Target, the ERV/ALR domain of the mitochondrial FAD-linked sulfhydryl oxidase Erv1 from Schizosaccharomyces pombe: RLPDVAELGRSTWTFLHAMAANFPKNPTPTQQNDMSSFLYNFSKFYPCWSCAEDLRIWMAKYGNSPRVDSRESLCEWICEAHNDVNERLGKPLFNCQVWSKKA

Starting antibody Fv: VH: QVQLVQSGAEVKKPGSSVKVSCKASGGIFISYAISWVRQAPGQGLEYLGYIVPLLDDANYNEKFKGRVTITADKSTSTAYMELSSLRSEDTAVYYCARGDSSPSKGSRYMGVWGQGTMVTVSS VL: DVVMTQSPLSLPVTLGQPASISCRSSQSYVDSSGYARLNWFQQRPGQSPRRLIYKASDRDSGVPDRFSGSGSGTDFTLKISRVEAEDVGVYYCMQIYDYTVTFGQGTKLEIK

This is the structural model for those sequences.
């Protein structure tokens, strides 16, 4: 059985935040390129077409491409991406400064 | 440390085109916006546009729409800015700039600048 | 369209005295993380611009603590507590708004 949009979204954010929390503190250039490419490809194939397009639109804004230079940067970026989605859905926003410092 | 090295000075006639290169080294290329800014002699800084190589997506200052094209070559870590239909008022130093990759800054905005490329348009 | 207005455009200062440069934007803007995308740059004669301040008030690395940025919303200020000879140059504020980058006109700081 395929999950509905809400179930898929909750599971996806759990995965993305967990992935960011386990990213290296000082990633190699290869790890940085791989994570950037993964997040871009993720945004192309996420199975909610309007959600995926909205994420790519947000990523194209100045400074909103994936920040992969450190674990802290990636955690902050995932939080910012999550907030962009939450803002469009009218949900409460996270304080990403507090979020990124846990990394 | 990220460094941006630009192509050399150019002298062009009105109506022609110029293409300036900006090679990045010392860090990841694909996930940083690379911006182009120009400065006419004795004048202030003027924004032209940016590209995010990861997305292959360029955005332009409306003032230059139709005359500027910004591209990137991921294999050489090089961005390009091409300005067509040149006029004498396009005489300027053209800079590329990029965000700093330092983890401690938390900013991705124009922390690293190229050395500038003088483009002179004269009849 | 965002317009950035700096004042003064010309700023003669005596060595050792404070300097203050004002920048007003036509729109306030914060990004999705709540950061003001307001930056200050210094351009010494014959050189590329150098970032001094990002996020309105955070000093870039290597920038002397005599430089400070403040402000929010539409009104921002760069202060130099004690001007030194090496501070001669043009200072620009810059704001990023979604897809647009806008510079102020520049403030030329000179020693009188």
């Amino acid at each position: 059985r395929l999950p509905d949009v809400a179930e898929l979204g909750r599971s996806t954010w759990t995965f993305l935040h967990a992935m960011a929390a386990n990213f290296p503190k000082n990633p190699t250039p290869t790890q940085q390129n791989d994570m950037s490419s993964f997040l871009y490809n993720f945004s192309k194939f996420y199975p909610c077409w309007s959600c995926a397009e909205d994420l790519r639109i947000w990523m194209a804004k100045y400074g909103n491409s994936p920040r992969v230079d450190s674990r802290e940067s990636l955690c902050e970026w995932i939080c910012e991406a999550h907030n962009d989605v939450n803002e469009r859905l009218g949900k409460p926003l996270f304080n990403c400064q507090v979020w990124s410092k846990k990394a | 440390q990220v460094q941006l090295v630009q192509s050399g000075a150019e002298v062009k006639k009105p109506g022609s085109s110029v293409k300036v290169s900006c090679k990045a080294s010392g860090g990841i290329f694909i996930s940083y916006a690379i911006s182009w800014v120009r400065q006419a002699p004795g004048q202030g800084l003027e924004y032209l546009g940016y590209i995010v190589p990861l997305l292959d997506d360029a955005n332009y200052n409306e003032k230059f729409k139709g005359r500027v094209t910004i591209t990137a070559d991921k294999s050489t870590s090089t961005a390009y800015m091409e300005l067509s239909s040149l006029r004498s008022e396009d005489t300027a130093v053209y800079y590329c700039a990029r965000g700093d990759s330092s983890p401690s800054k938390g900013s991705r905005y124009m922390g690293v600048w190229g050395q500038g490329t003088m483009v002179t348009v004269s009849s | 369209d965002v317009v950035m207005t700096q004042s003064p455009l010309s700023l003669p200062v005596t060595l050792g005295q404070p300097a203050s440069i004002s920048c007003r934007s036509s729109q306030s803007y914060v990004d999705s993380s709540g950061y003001a995308r307001l930056n200050w740059f210094q351009q010494r004669p014959g050189q590329s611009p150098r970032r001094l301040i990002y996020k309105a008030s955070d000093r870039d690395s290597g920038v002397p603590d005599r430089f400070s940025g403040s402000g929010s919303g539409t009104d921002f200020t760069l202060k130099i507590s004690r001007v030194e000879a090496e501070d001669v140059g043009v200072y620009y504020c810059m704001q990023i708004y979604d897809y647009t980058v806008t510079f102020g006109q520049g403030t030329k700081l000179e020693i009188k």

The site centred on the target loop from Lys61 to Asp69 and the neighbouring helices. Binder residues are prefixed VH or VL and numbered sequentially along each chain; unprefixed residues belong to the target. All structures and outcomes were computed rather than measured, and real binding may differ. Each variant was compared with its parent sequence, the best design up to that point.

## Variant 1

The edit VH p.Arg108Tyr replaced a CDR-H3 arginine that hydrogen-bonded to the Pro66 backbone and lay against Arg67 despite their like charges. This binder was predicted to be a far weaker hit than the parent sequence and was set aside. No reliable binding arrangement emerged, so it could only be inferred that a rigid ring substituted poorly for the flexible, charged arginine.

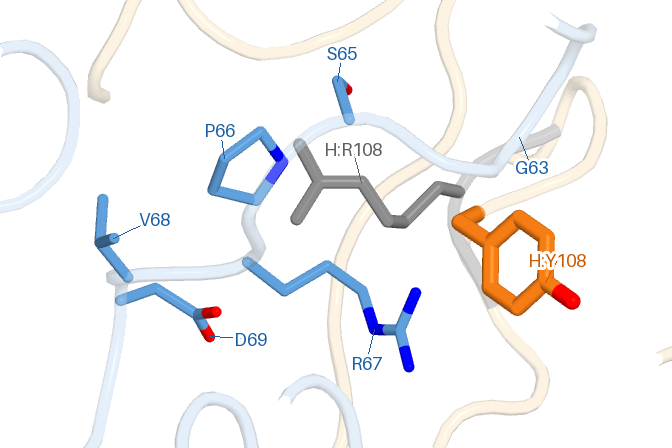
VH p.Arg108Tyr near Pro66, Arg67 and Asp69, with the old side chain gray, the new one orange and target residues blue. Only one of the repeated predictions is pictured each time, with dashes for its possible hydrogen bonds; the text goes by what most predictions agree on, which may be fewer bonds.

## Variant 2

In CDR-H3, VH p.Ser102Gly removed a side chain from a residue that only grazed Asp69. The result was modelled as a tighter binder and became the parent sequence. Glycine made similarly marginal contact, and VL Arg37 lost its hydrogen bond to Asn64. These contacts did not explain the gain, although glycine may have eased the loop's backbone conformation.

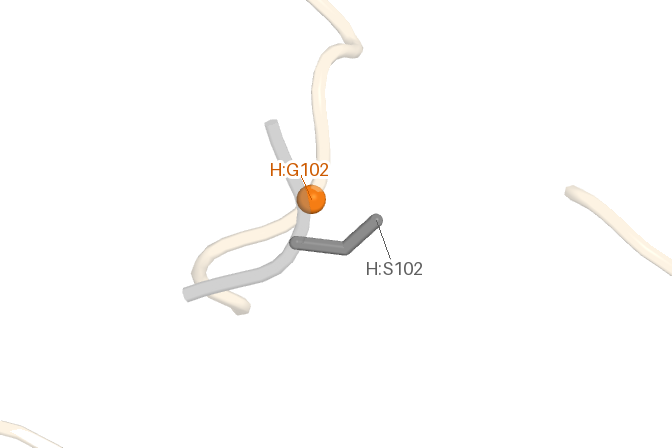
VH p.Ser102Gly, with no target residue near enough to be drawn.

## Variant 3

VH p.Ile30Tyr/p.Arg108His altered a CDR-H1 isoleucine resting on Asn33 and Ser36, and the arginine that now contacted Gly63 and Arg67 and formed a salt bridge with Glu80. Relative to the parent sequence, the pair sharply lowered predicted affinity and was dropped. The tyrosine scarcely reached Asn33 and Ser37, while the histidine retained only Arg67. A need for the long, charged arginine would fit variant 1 too, but the two edits were not separated.

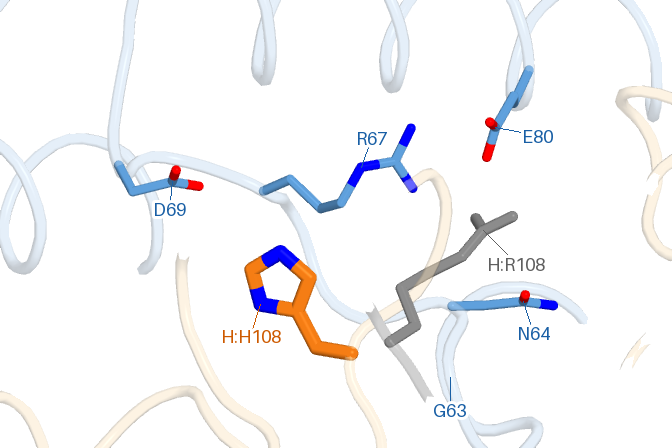
VH p.Arg108His with Gly63, Arg67, Asp69 and Glu80.

## Variant 4

VH p.Ile28Leu exchanged a CDR-H1 residue lying against Gln32 for its isomer. Modelled binding held about steady, and the parent sequence was kept. Leucine still met Gln32, suggesting that either branching pattern served. Elsewhere, VH Ile30 lost contacts while CDR-H3 gained some.

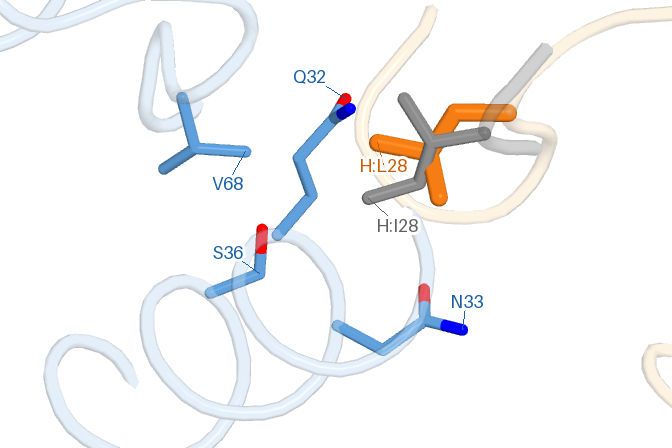
VH p.Ile28Leu beside Gln32, Asn33 and Ser36.

## Variant 5

VH p.Tyr32Leu removed a CDR-H1 ring in only slight contact with Ser65 and Asp69. The predicted complex was much weaker, and the edit was rejected. Leucine merely brushed Ser65; VH Ile30 lost Ser36 and VH Leu55 lost Met59, although contacts formed elsewhere. Direct contacts could not account for so large an effect, so the ring may have supported the binder's own loops.

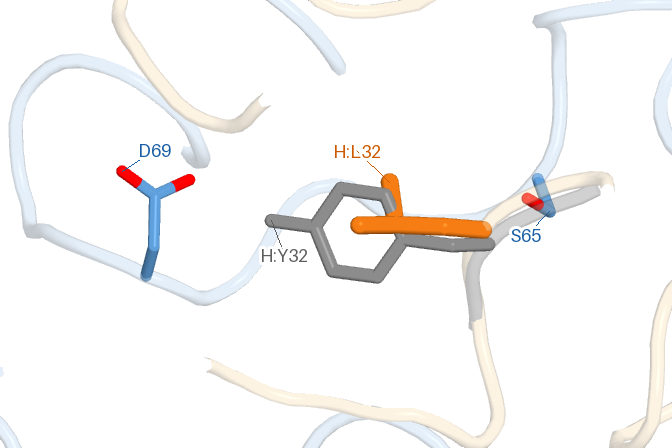
VH p.Tyr32Leu with Ser65 and Asp69.

## Variant 6

VH p.Asp57Ala neutralised a CDR-H2 residue at the fringe of Ala60. The edit improved predicted binding and was carried forward. Alanine remained peripheral, while VH Arg108 gained a salt bridge to Asp69 and VL Arg37 lost its hydrogen bond to the Tyr62 backbone. Removing a carboxylate with no partner on the target possibly reduced the cost of shedding water on binding.

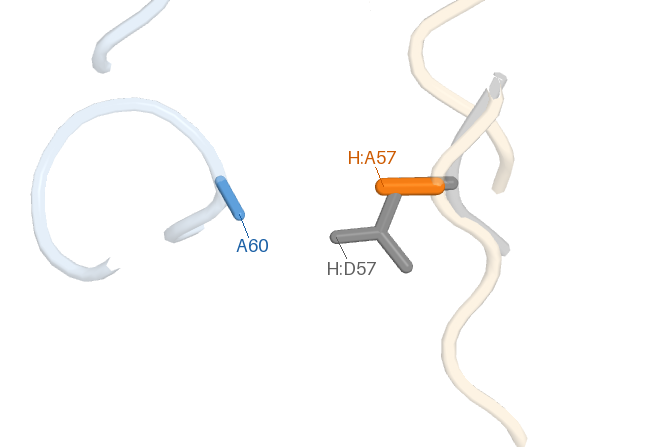
VH p.Asp57Ala next to Ala60.

## Variant 7

VL p.Ser32Arg/p.Thr100Ser changed a CDR-L1 serine that hardly reached Glu87 and Leu93, and a CDR-L3 threonine without consistent target contact. This binder was a slightly stronger predicted hit and became the parent sequence. The arginine lay along Asn83, Asp84 and Leu93 and formed salt bridges with Asp84 and Glu87, whereas VL Ser100 just skimmed Tyr62. VH Tyr109 also gained a hydrogen bond to the Tyr62 backbone. Charge pairing with the acidic helix was a plausible cause, although neither edit was tested alone.

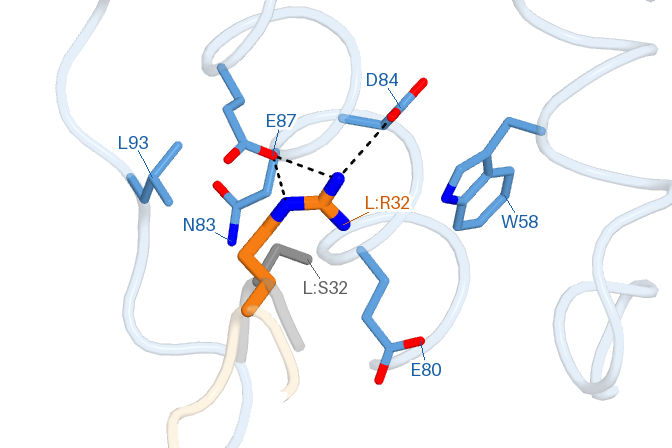
VL p.Ser32Arg with Asn83, Asp84, Glu87 and Leu93.

## Variant 8

VH p.Ser101Asn enlarged a CDR-H3 residue seated against Asp69. The resulting binder was computed to be slightly looser and was not kept. Asparagine made only glancing contact with Asp69, and the VH Pro103 backbone lost its hydrogen bond to Arg67. The bulkier amide may have nudged the loop out of position.

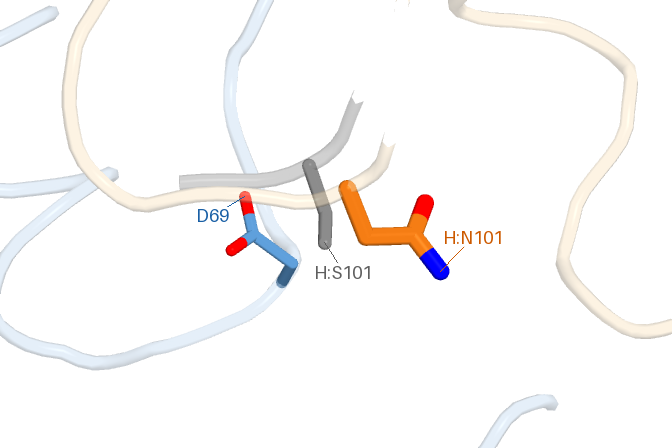
VH p.Ser101Asn beside Asp69.

## Variant 9

VL p.Val101Ile added a carbon to a CDR-L3 side chain abutting Tyr62. Against the parent sequence, it lowered expected affinity and was discarded. Isoleucine still met Tyr62, but VH Tyr109 lost its hydrogen bond to that residue's backbone and its contact with Gly63. The space around Tyr62 was perhaps too confined for extra bulk.

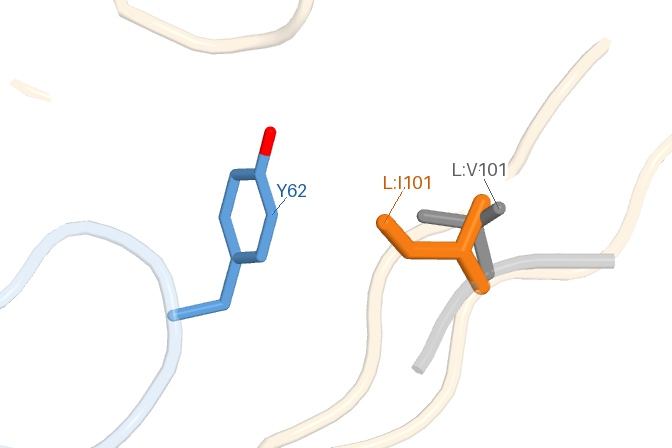
VL p.Val101Ile with Tyr62.

## Variant 10

VH p.Ser104Lys/p.Met110Tyr altered two lightly engaged CDR-H3 residues, the serine near Arg67 and Glu76 and the methionine near Tyr62. Introducing both gave looser predicted binding, so neither was retained. The lysine found no stable partner, and the tyrosine settled against Tyr62. VH Tyr50 lost its hydrogen bond to the Tyr62 backbone, and VH Ser101 lost Asp69. Crowding at Tyr62 may have contributed, but either edit could have been responsible.

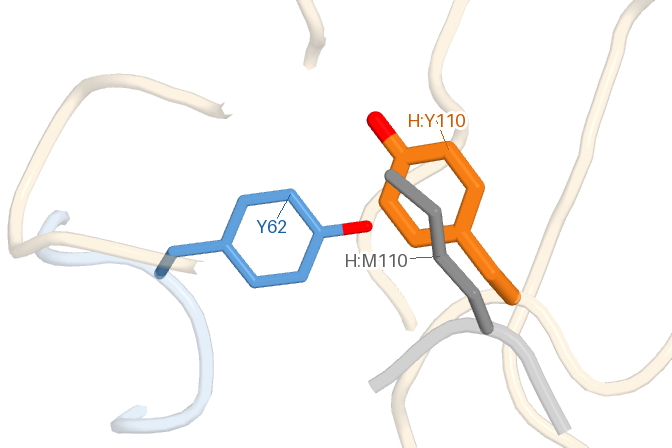
VH p.Met110Tyr next to Tyr62.

## Variant 11

VH p.Lys105Arg replaced a CDR-H3 lysine that touched Gly63 and hydrogen-bonded to Asn64. The modelled complex was about as tight, and the parent sequence stood. Arginine preserved those contacts and added a salt bridge to Glu80. Any benefit may have been offset by its proximity to the positive Arg67, or by VL Arg32 no longer packing against Asp84.

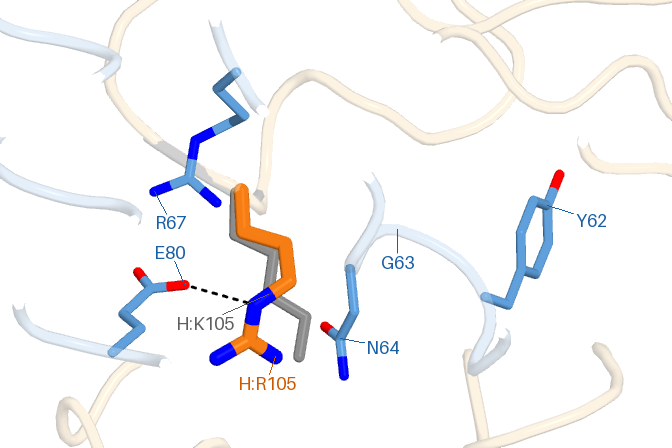
VH p.Lys105Arg with Gly63, Asn64, Arg67 and Glu80.

## Variant 12

VH p.Tyr50Phe removed the hydroxyl from a CDR-H2 tyrosine that lay against Tyr62 and hydrogen-bonded to the Ala60 and Tyr62 backbones. The edit made little difference to predicted binding and was not adopted. Phenylalanine kept the packing without the hydrogen bonds, suggesting that the ring supplied most of this position's contribution.

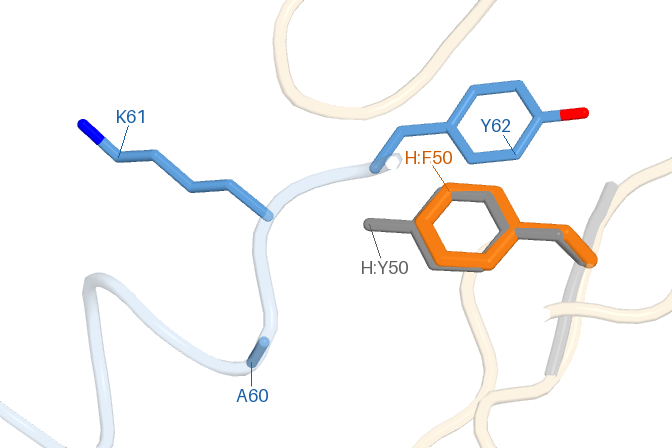
VH p.Tyr50Phe near Ala60, Lys61 and Tyr62.

## Variant 13

VH p.Leu55Met altered a CDR-H2 leucine nestled against Tyr40, Met59 and Ala60. The binder was a comparable predicted hit, leaving the parent sequence unchanged. Methionine kept Tyr40 and Met59 and reached Arg56 in place of Ala60. This largely nonpolar patch apparently accepted either hydrophobic side chain.

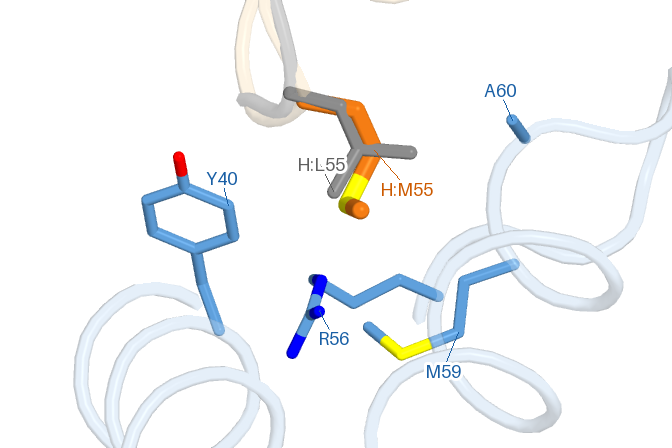
VH p.Leu55Met with Tyr40, Arg56, Met59 and Ala60.

## Variant 14

VH p.Lys105Ser shortened and neutralised the residue contacting Gly63 and Asn64. The resulting binder was expected to be about as tight as the parent sequence, which was retained. Serine only brushed Gly63, Arg67 and Glu80, implying that neither the lysine's charge nor its hydrogen bond was essential.

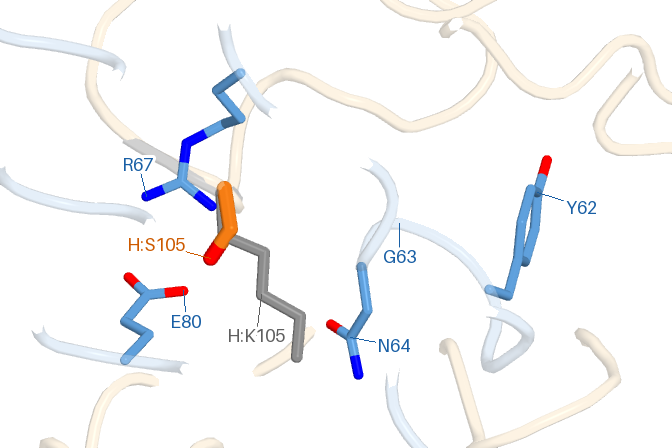
VH p.Lys105Ser near Gly63, Asn64, Arg67 and Glu80.

## Variant 15

VH p.Leu55Glu/p.Lys105Asn replaced both the leucine on Tyr40, Met59 and Ala60 and the lysine on Gly63 and Asn64. Compared with the parent sequence, the pair greatly lowered predicted affinity and was rejected. The binder could not be placed on the target with confidence. Because VH position 105 had tolerated arginine and serine, a charge on the nonpolar patch was the likelier cause, though it was not isolated.

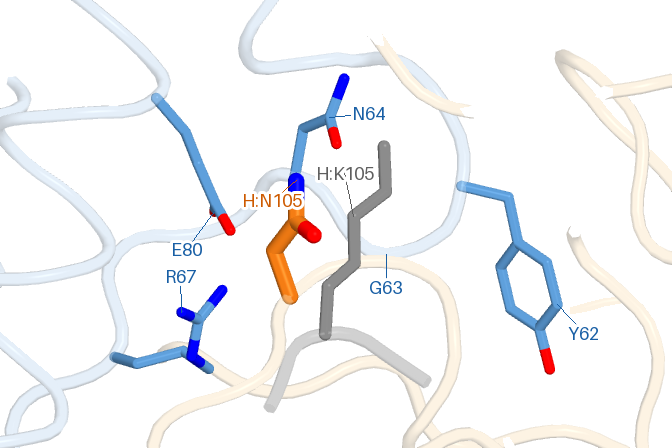
VH p.Lys105Asn with Gly63, Asn64, Arg67 and Glu80.

## Final design and target preferences

The best design overall was variant 7: VH: QVQLVQSGAEVKKPGSSVKVSCKASGGIFISYAISWVRQAPGQGLEYLGYIVPLLDAANYNEKFKGRVTITADKSTSTAYMELSSLRSEDTAVYYCARGDSGPSKGSRYMGVWGQGTMVTVSS VL: DVVMTQSPLSLPVTLGQPASISCRSSQSYVDRSGYARLNWFQQRPGQSPRRLIYKASDRDSGVPDRFSGSGSGTDFTLKISRVEAEDVGVYYCMQIYDYSVTFGQGTKLEIK

It carried VH p.Asp57Ala/p.Ser102Gly and VL p.Ser32Arg/p.Thr100Ser and was predicted to bind far better than the starting Fv. In its confidently modelled interface, the VH Gly102 backbone hydrogen-bonded to Asp69 and Ser73.

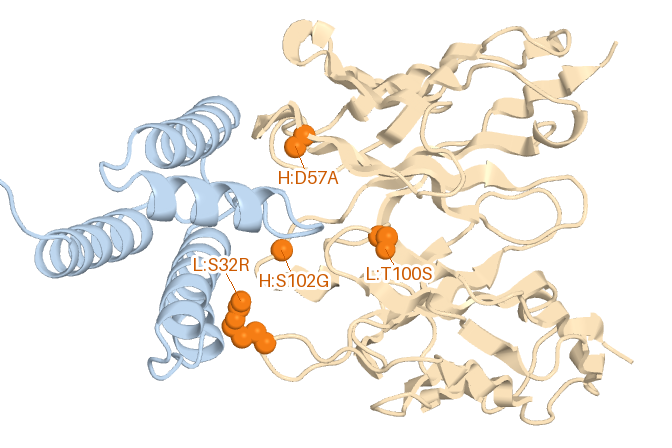
The final complex, with the target pale blue, the binder pale orange and side chains differing from the start as orange spheres.

The predictions favored a close fit around Tyr62, with an aromatic ring at VH 50 and valine at VL 101. VH Ala33, VH Ser35 and VH Tyr109 also met Tyr62, and VL Asp98 paired with Lys61, but these were never varied. On either side, the preferred residues were leucine or methionine at VH 55 against Tyr40 and Met59, arginine at VH 108 near Arg67 and Asp69, and probably arginine at VL 32 facing Asp84 and Glu87. Small, uncharged residues were favored at VH 57, 101 and 102, as was tyrosine at VH 32, whereas VH 28 and 105 tolerated the single edits tried.

The predictions argued against replacing VH Arg108 or VH Tyr32, adding bulk around Tyr62 and, less certainly, placing a negative charge at VH 55.